User: The target is an N-acetyltransferase domain-containing protein from Acetobacter.

Target sequence: MPHPPFTIRATRQEDVGQLPDLECSAAQSFKAHPDLAFLAQEPAAISVEEHSDCLAKQNSWVVVDAAQTLWGFLCAETHGDTLHILELSVAQVAQGKGLGTALVREVCTQAQNRHYRRITLTTFDNVPWNRPFYEKLGFVKTVPTQQDGFLLDILQEEAAFGFLPGMRCVMQKLLAG

Starting minibinder: MTRRERRRREERRRRRRLYRRYRRMLLRFFFNDDGSGSFSDALENEILRQIIERFKRYRRELRADDD

Backbone model:
């Protein structure tokens, strides 16, 4: 059981081994819905290696409780002056408490302090709750240009998976600077 | 192992990584950060049902490739 209060901090090397299991815990939410239960049955976590890569660039954050137990994470990737959010995860029993919002706000603060021009992510475009979550945090839909080669590559990979161009979009938050 | 076999093995690994990556996006899709939403209401959305059916189809394709 989580023991409030919660705080956001940079990921430490000793946290990294716990993060795949934390992500799998978040997927247990799917068990409540028969149409989605298959998603809870397979490991689908970002690897320890991927988390270590983010940590090495100081692009990994965790949510901890009063007992120092980990309940969520956010990892990101640097692309020049852009910080791209790769994954945001909150353990099932800790969901519904604003911890995802807290993680994104911390990353926005850190990106501002580190002089990034913007933060980016991809999300489902035509679903009424994905975009509103990020819009409340100051993100807006954008169409990447040729100067955004890494975003075009991400969208191309999503299209190869089978997400049609109208299903996924890029969102960005421009940072003051 | 032939070059063709190695290429197919590498492609299967790439497809599995993509499936796992995009499956995680469904969790963020259903992420109810403030406790105000409902999975039951979300599942009535036709676009969401199409996305779920795409994941189910892709998972079946990946399992068939493992055989």
């Amino acid at each position: 059981m989580p023991h409030p209060p919660f705080t956001i901090r940079a990921t430490r090397q000793e946290d990294v081994g716990q993060l795949p299991d934390l992500e799998c815990s978040a997927a247990q939410s799917f068990k409540a819905h028969p149409d989605l239960a298959f998603l809870a049955q397979e490991p689908a976590a970002i690897s320890v290696e991927e988390h270590s890569d983010c940590l090495a660039k100081q692009n990994s954050w965790v949510v901890v409780d009063a007992a120092q137990t980990l309940w969520g994470f956010l990892c990101a990737e640097t692309h020049g002056d852009t910080l791209h959010i790769l994954e945001l995860s909150v353990a099932q029993v800790a969901q519904g408490k604003g911890l995802g919002t807290a993680l994104v706000r911390e990353v926005c603060t850190q990106a501002q302090n580190r002089h990034y021009r913007r933060i980016t992510l991809t999300t489902f475009d035509n679903v009424p709750w994905n975009r509103p979550f990020y819009e409340k945090l100051g993100f807006v839909k954008t169409v990447p240009t040729q100067q955004d080669g890494f975003l075009l590559d991400i969208l191309q990979e999503e299209a190869a998976f089978g997400f049609l161009p109208g299903m996924r979009c890029v969102m960005q938050k421009l940072l003051a600077g | 192992m032939t070059r063709r076999e190695r290429r197919r093995r590498e492609e299967r690994r790439r497809r599995r990584r993509l499936y796992r990556r995009y499956r995680r996006m469904l969790l963020r899709f259903f992420f109810n950060d403030d406790g105000s939403g409902s999975f039951s209401d979300a599942l009535e959305n036709e676009i969401l049902r199409q996305i779920i059916e795409r994941f189910k189809r892709y998972r079946r394709e990946l399992r068939a490739d493992d055989d």

Expert: All structures and binding outcomes here are computer predictions, not measurements.

User: Were the binder to carry S40→D, how would it fare against the starting design?

Expert: Likely on par. Serine and aspartate both only graze the target's H33, so the added charge seems to find little use. The starting design stays.

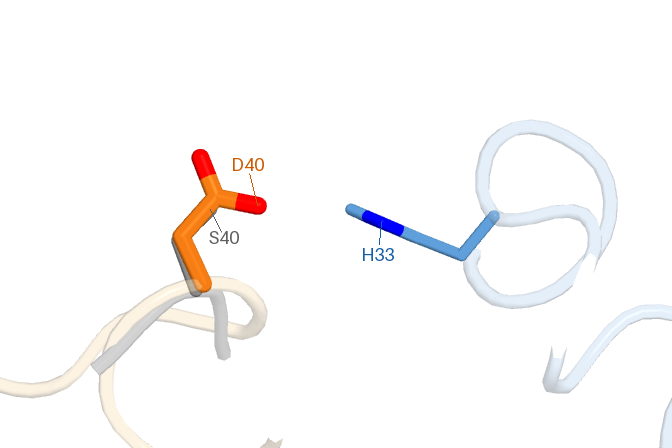
S40→D beside target H33, with the old side chain gray, the new one orange and target residues blue. The close-ups each come from a single predicted structure, whose polar contacts are dashed; the text follows the consensus of the predictions, so the two can differ.

User: Is predicted binding stronger or weaker with R24→K + L26→N + F39→Y + R63→Q?

Expert: Weaker, so this candidate is dropped. In the starting design, binder R24 forms salt bridges with target E23 and E87, and R63 with E42. Binder F39 rests against target S29 and H33, while L26 brushes a hydrophobic patch. The candidate has no reliably predicted placement, so contacts cannot tell us which substitution hurts.

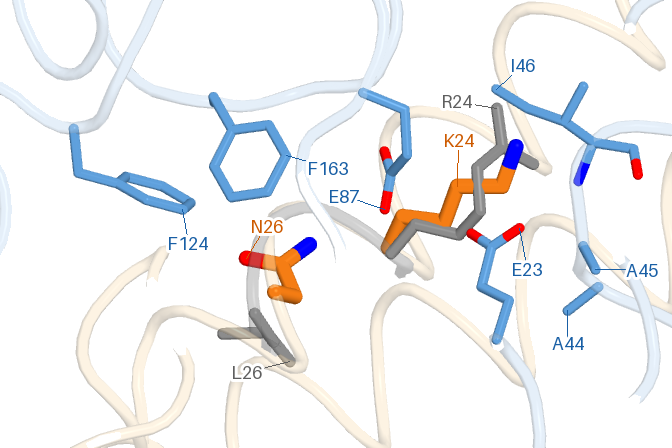
R24→K and L26→N, with target E23, I46, E87 and F124.

User: Does R24→Y + N32→L + F39→H improve predicted binding?

Expert: No, it's roughly neutral, and nothing is kept. Binder Y24 gives up the salt bridges but hydrogen-bonds to target E23 and lies against A27, A45 and E87. The binder's new loop leucine reaches target F133, while H39 loses steady contact. Gains and losses may cancel.

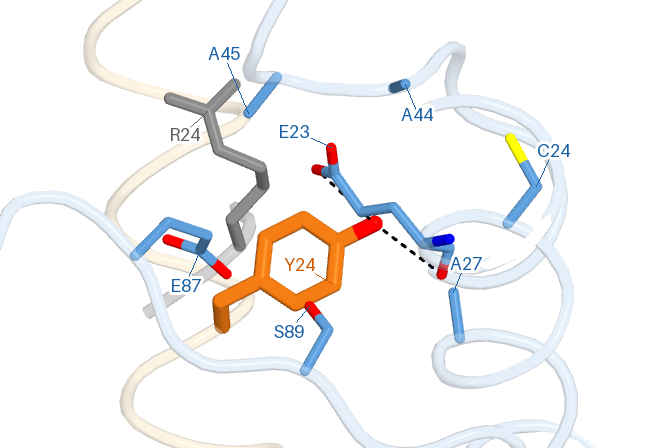
R24→Y among target E23, A27, A45 and E87.

User: How would L43→M + K56→R + Y58→L fare against the best design so far?

Expert: Likely better, and all three carry forward. In the binder's third helix, R56 keeps lysine's contact with target F38 and adds a hydrogen bond to the D35 backbone, a task suited to arginine's guanidinium group. Binder M43 still meets target H33 and L36, and L58 still meets F161. Elsewhere, binder R17 gains a salt bridge with target E50. The new polar contacts may help, but no substitution is isolated.

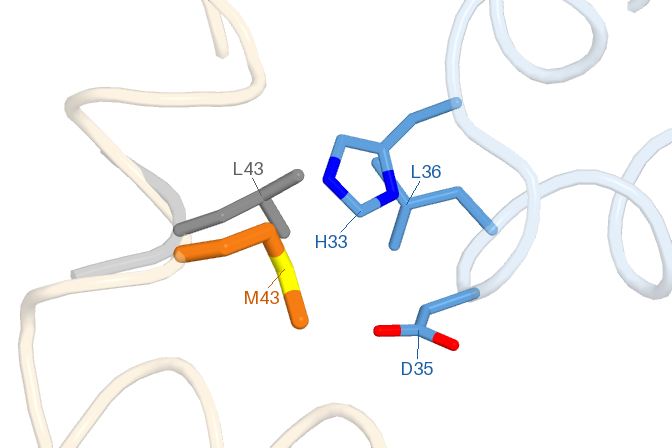
L43→M near target H33, D35 and L36.

User: Stronger or weaker with M25→W + F29→Y + R59→L?

Expert: Predicted weaker, so it is discarded. The bulky binder W25 leaves target F124 and touches E158 and R168. Binder Y29 shifts from target L88 and G100 toward V127, W129 and N130. Binder L59 retains target F38 but cannot supply arginine's hydrogen bond to Q41. Any of these could contribute.

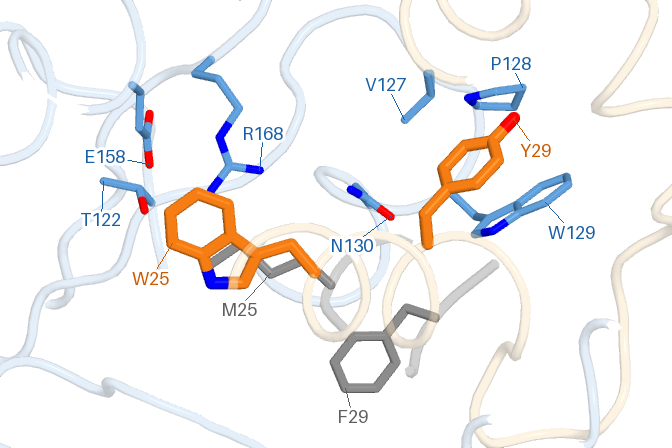
F29→Y and M25→W, with target V127, W129, N130, E158 and R168.

User: Does L18→V + M25→E + D34→G + F55→M improve binding?

Expert: Yes, in the prediction, and this becomes the best design so far. Binder M25 lay against target F124 and R168. Glutamate keeps F124 and hydrogen-bonds to T123, N130 and Y134, while its backbone bonds to W129 and N130. A carboxylate plausibly suits these hydroxyl and amide donors, though the credit belongs to the whole set. Binder V18 adds target E158, M55 keeps F38 and L39 but loses F124 and F163, and G34 makes no lasting contact.

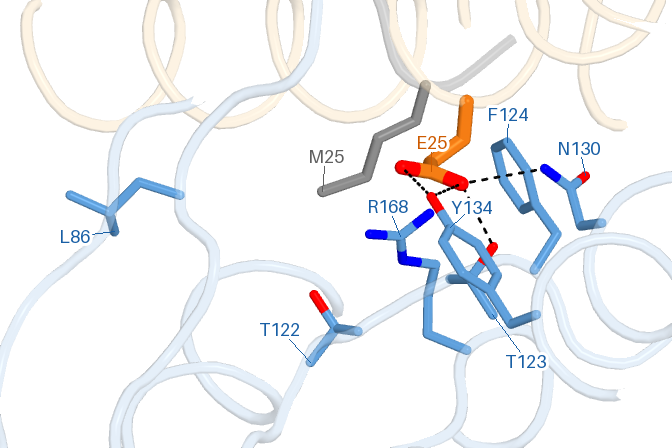
M25→E among target T123, F124, N130, Y134 and R168.

User: Were the binder to carry N45→D, how would it compare?

Expert: Likely on par, so N45 stays. This binder loop residue only skims target N126 and P128, and aspartate has no steady contact, so there seems little to lose.

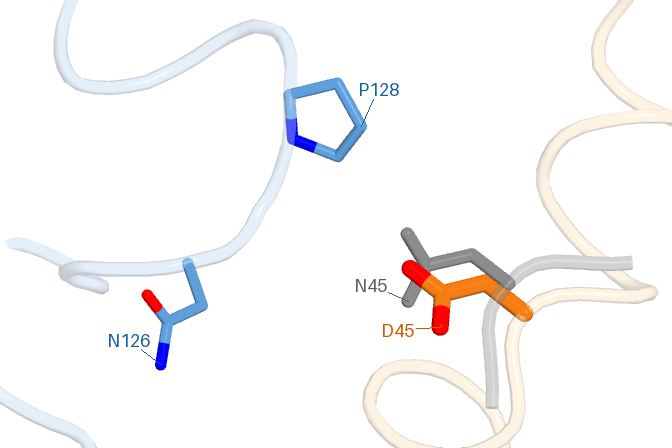
N45→D near target N126 and P128.

User: Pick the word for R14→K: stronger or weaker?

Expert: Neither; predicted binding is about equal, and R14 stays. Both long, positive side chains lie against target E157 and F161, so lysine apparently does the same job.

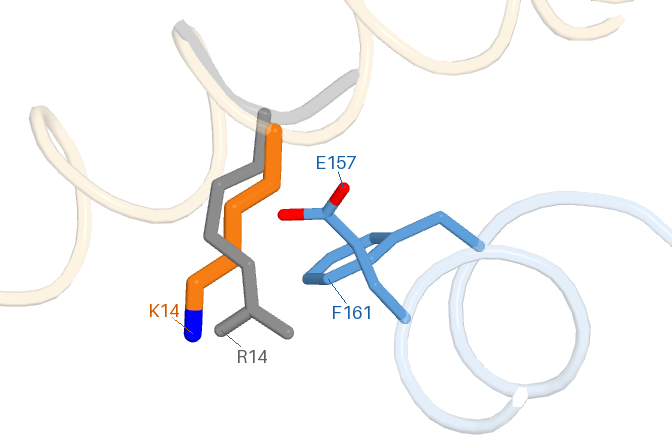
R14→K beside target E157 and F161.

User: Does R24→Y + F30→S + F39→T + R56→K improve binding?

Expert: No, it is predicted to worsen it and is set aside. The binder's small, polar S30 and T39 lose the phenylalanines' contacts with target S29, F30, H33 and L36. Binder K56 loses the bond to target D35, and Y24 trades the E87 salt bridge and L86 backbone bond for contact with L88. Since R24→Y also appeared in a neutral candidate, the other losses may matter more.

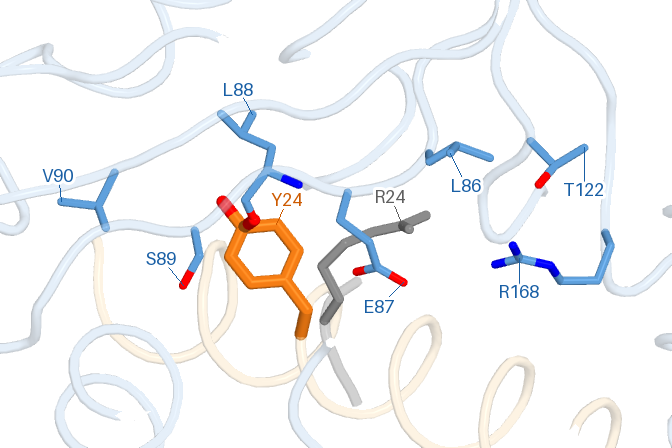
R24→Y near target L86, E87, L88 and R168.

User: How would Y19→W fare?

Expert: Likely worse, so Y19 stays. In the binder's first helix, tyrosine touches target L39, E42 and A44, whereas tryptophan leaves A44 and reaches F38. Binder E25 also loses hydrogen bonds to target W129 and Y134, and Y22 loses its bond to the E158 backbone. The larger ring may nudge the helix out of position.

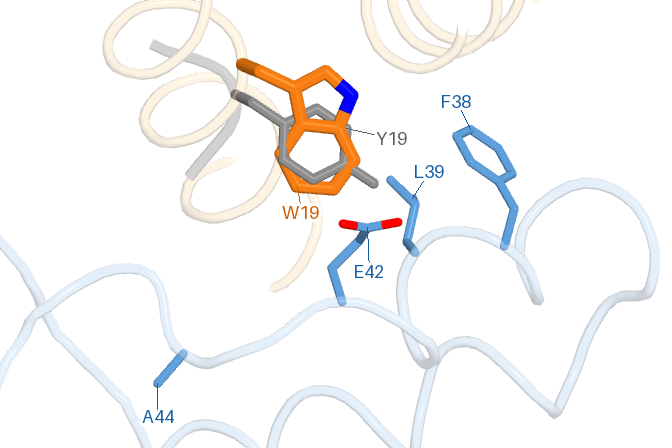
Y19→W among target F38, L39, E42 and A44.

User: Stronger or weaker with V18→K + R23→H + F39→N?

Expert: Weaker, by prediction, and none is kept. Binder K18 retains target F161 but loses E157 and E158, despite their opposite charge. Binder H23 keeps arginine's bond to the target L39 backbone but loses the one to E42, perhaps for lack of reach. Binder N39 loses target L36. Their separate effects are unknown.

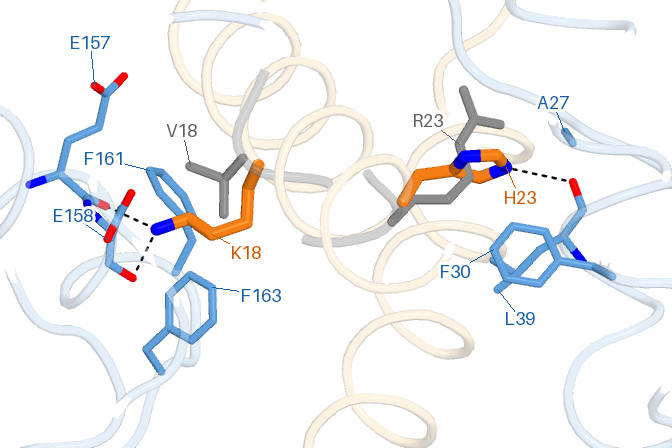
R23→H and V18→K, with target F30, L39, E157, E158 and F161.

User: Does R24→L improve binding?

Expert: No, it's predicted to be roughly neutral, so R24 remains. Leucine gives up the salt bridge to target E87 and the L86 backbone bond, settling against E23, A45 and E87. It also removes a positive charge near target R168, which may compensate. Binder E25 loses the same bonds as with Y19→W, so that loss alone is unlikely to explain the tryptophan result.

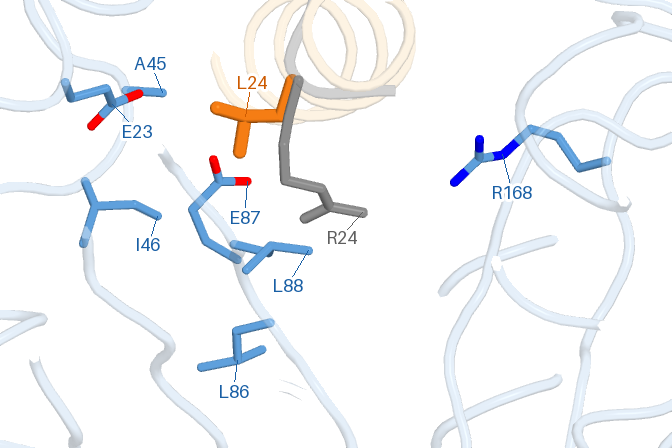
R24→L near target E23, A45, E87 and R168.

User: Were the binder to carry R23→E + F31→M + R56→Q, how would it fare?

Expert: Likely far worse, so it is dropped. Binder E23 loses target F30 and the bonds to the L39 and E42 backbone, bonding to A44 instead. A carboxylate cannot donate to backbone carbonyls as arginine can. Binder M31 loses the ring's contacts with target L88, G100 and F133, and Q56 loses the D35 bond. These losses may add up.

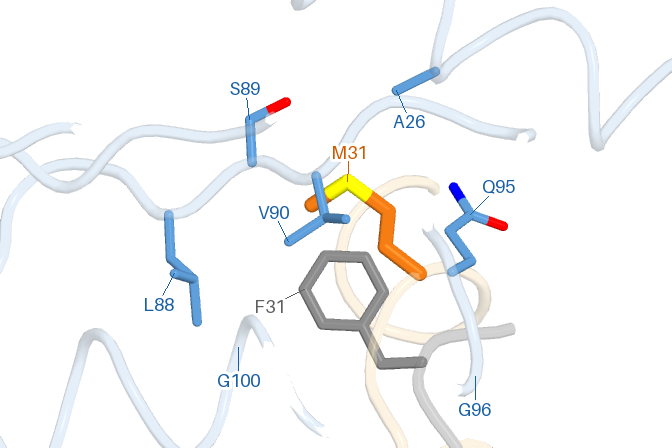
F31→M among target L88, S89, V90, Q95 and G100.

User: Stronger or weaker with Y22→I?

Expert: Predicted stronger, and it carries forward. Isoleucine keeps target F124, F163 and R168 while giving up G162 and E158, including the backbone hydrogen bond. Neighboring binder V18 now reaches target F163. A compact hydrophobic side chain may fit this aromatic patch well enough to outweigh the lost bond.

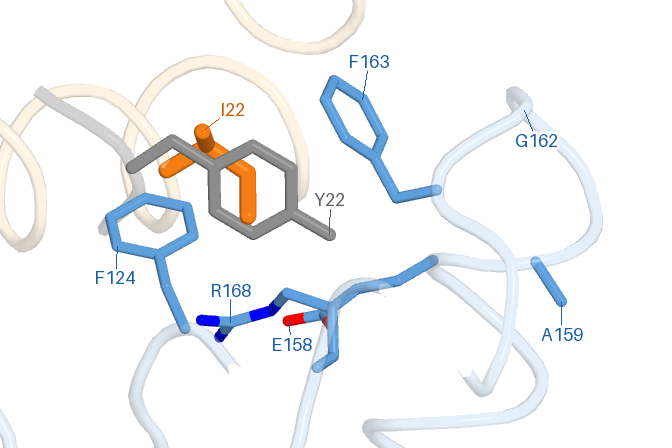
Y22→I near target F124, E158, F163 and R168.

User: Does F29→I improve binding?

Expert: Yes, in the prediction, and it is kept. Isoleucine retains target W129 but loses F124, so its own contacts don't explain the gain. Farther along the helix, binder R16 and Y19 gain target A44, and R20 gains I46. The smaller side chain may let the helix settle better.

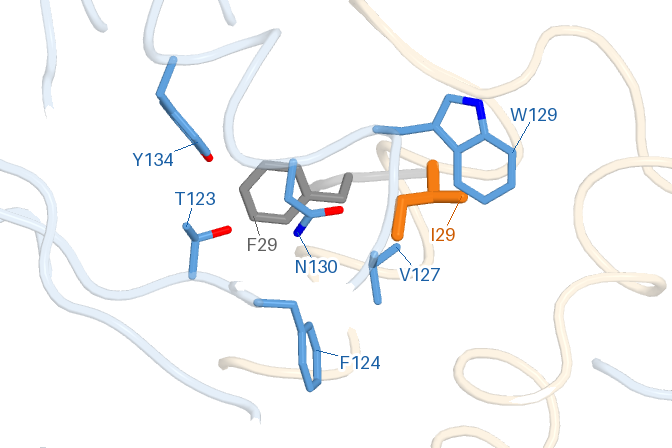
F29→I near target F124 and W129.

User: Which design is best overall?

Expert: The one carrying L18→V + Y22→I + M25→E + F29→I + D34→G + L43→M + F55→M + K56→R + Y58→L. It is predicted to bind far better than the start, with a confidently modelled interface.

Final sequence: MTRRERRRREERRRRRRVYRRIRRELLRIFFNDGGSGSFSDAMENEILRQIIERMRRLRRELRADDD

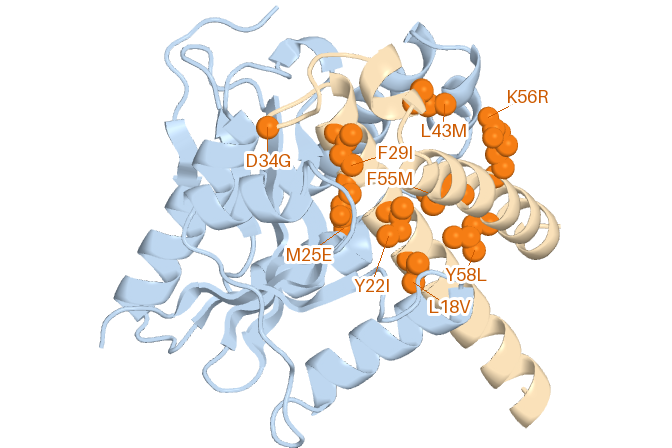
The final complex, with the target pale blue, the binder pale orange and side chains that differ from the start as orange spheres.

User: What does this target want from a binder?

Expert: The binder's first helix carries most of the interface. The clearest predicted preferences are isoleucine over an aromatic ring at binder position 22, against target F124 and F163, and at 29, against W129, and tyrosine over tryptophan at 19.

With less certainty, since these positions changed only in groups, the predictions favor valine at binder 18, glutamate at 25 beside target T123, N130 and R168, and arginines at 23 and 56 to bond with the target's backbone. They also favor keeping binder F30, F31 and F39 against the target's patch around H33 and L36.

Binder positions 14, 24, 40 and 45 tolerate the single substitutions tried, with no predicted gain. The predictions argue against extra bulk at 19 and, more tentatively, against tryptophan at 25, small polar replacements for those phenylalanines, and a negative charge at 23.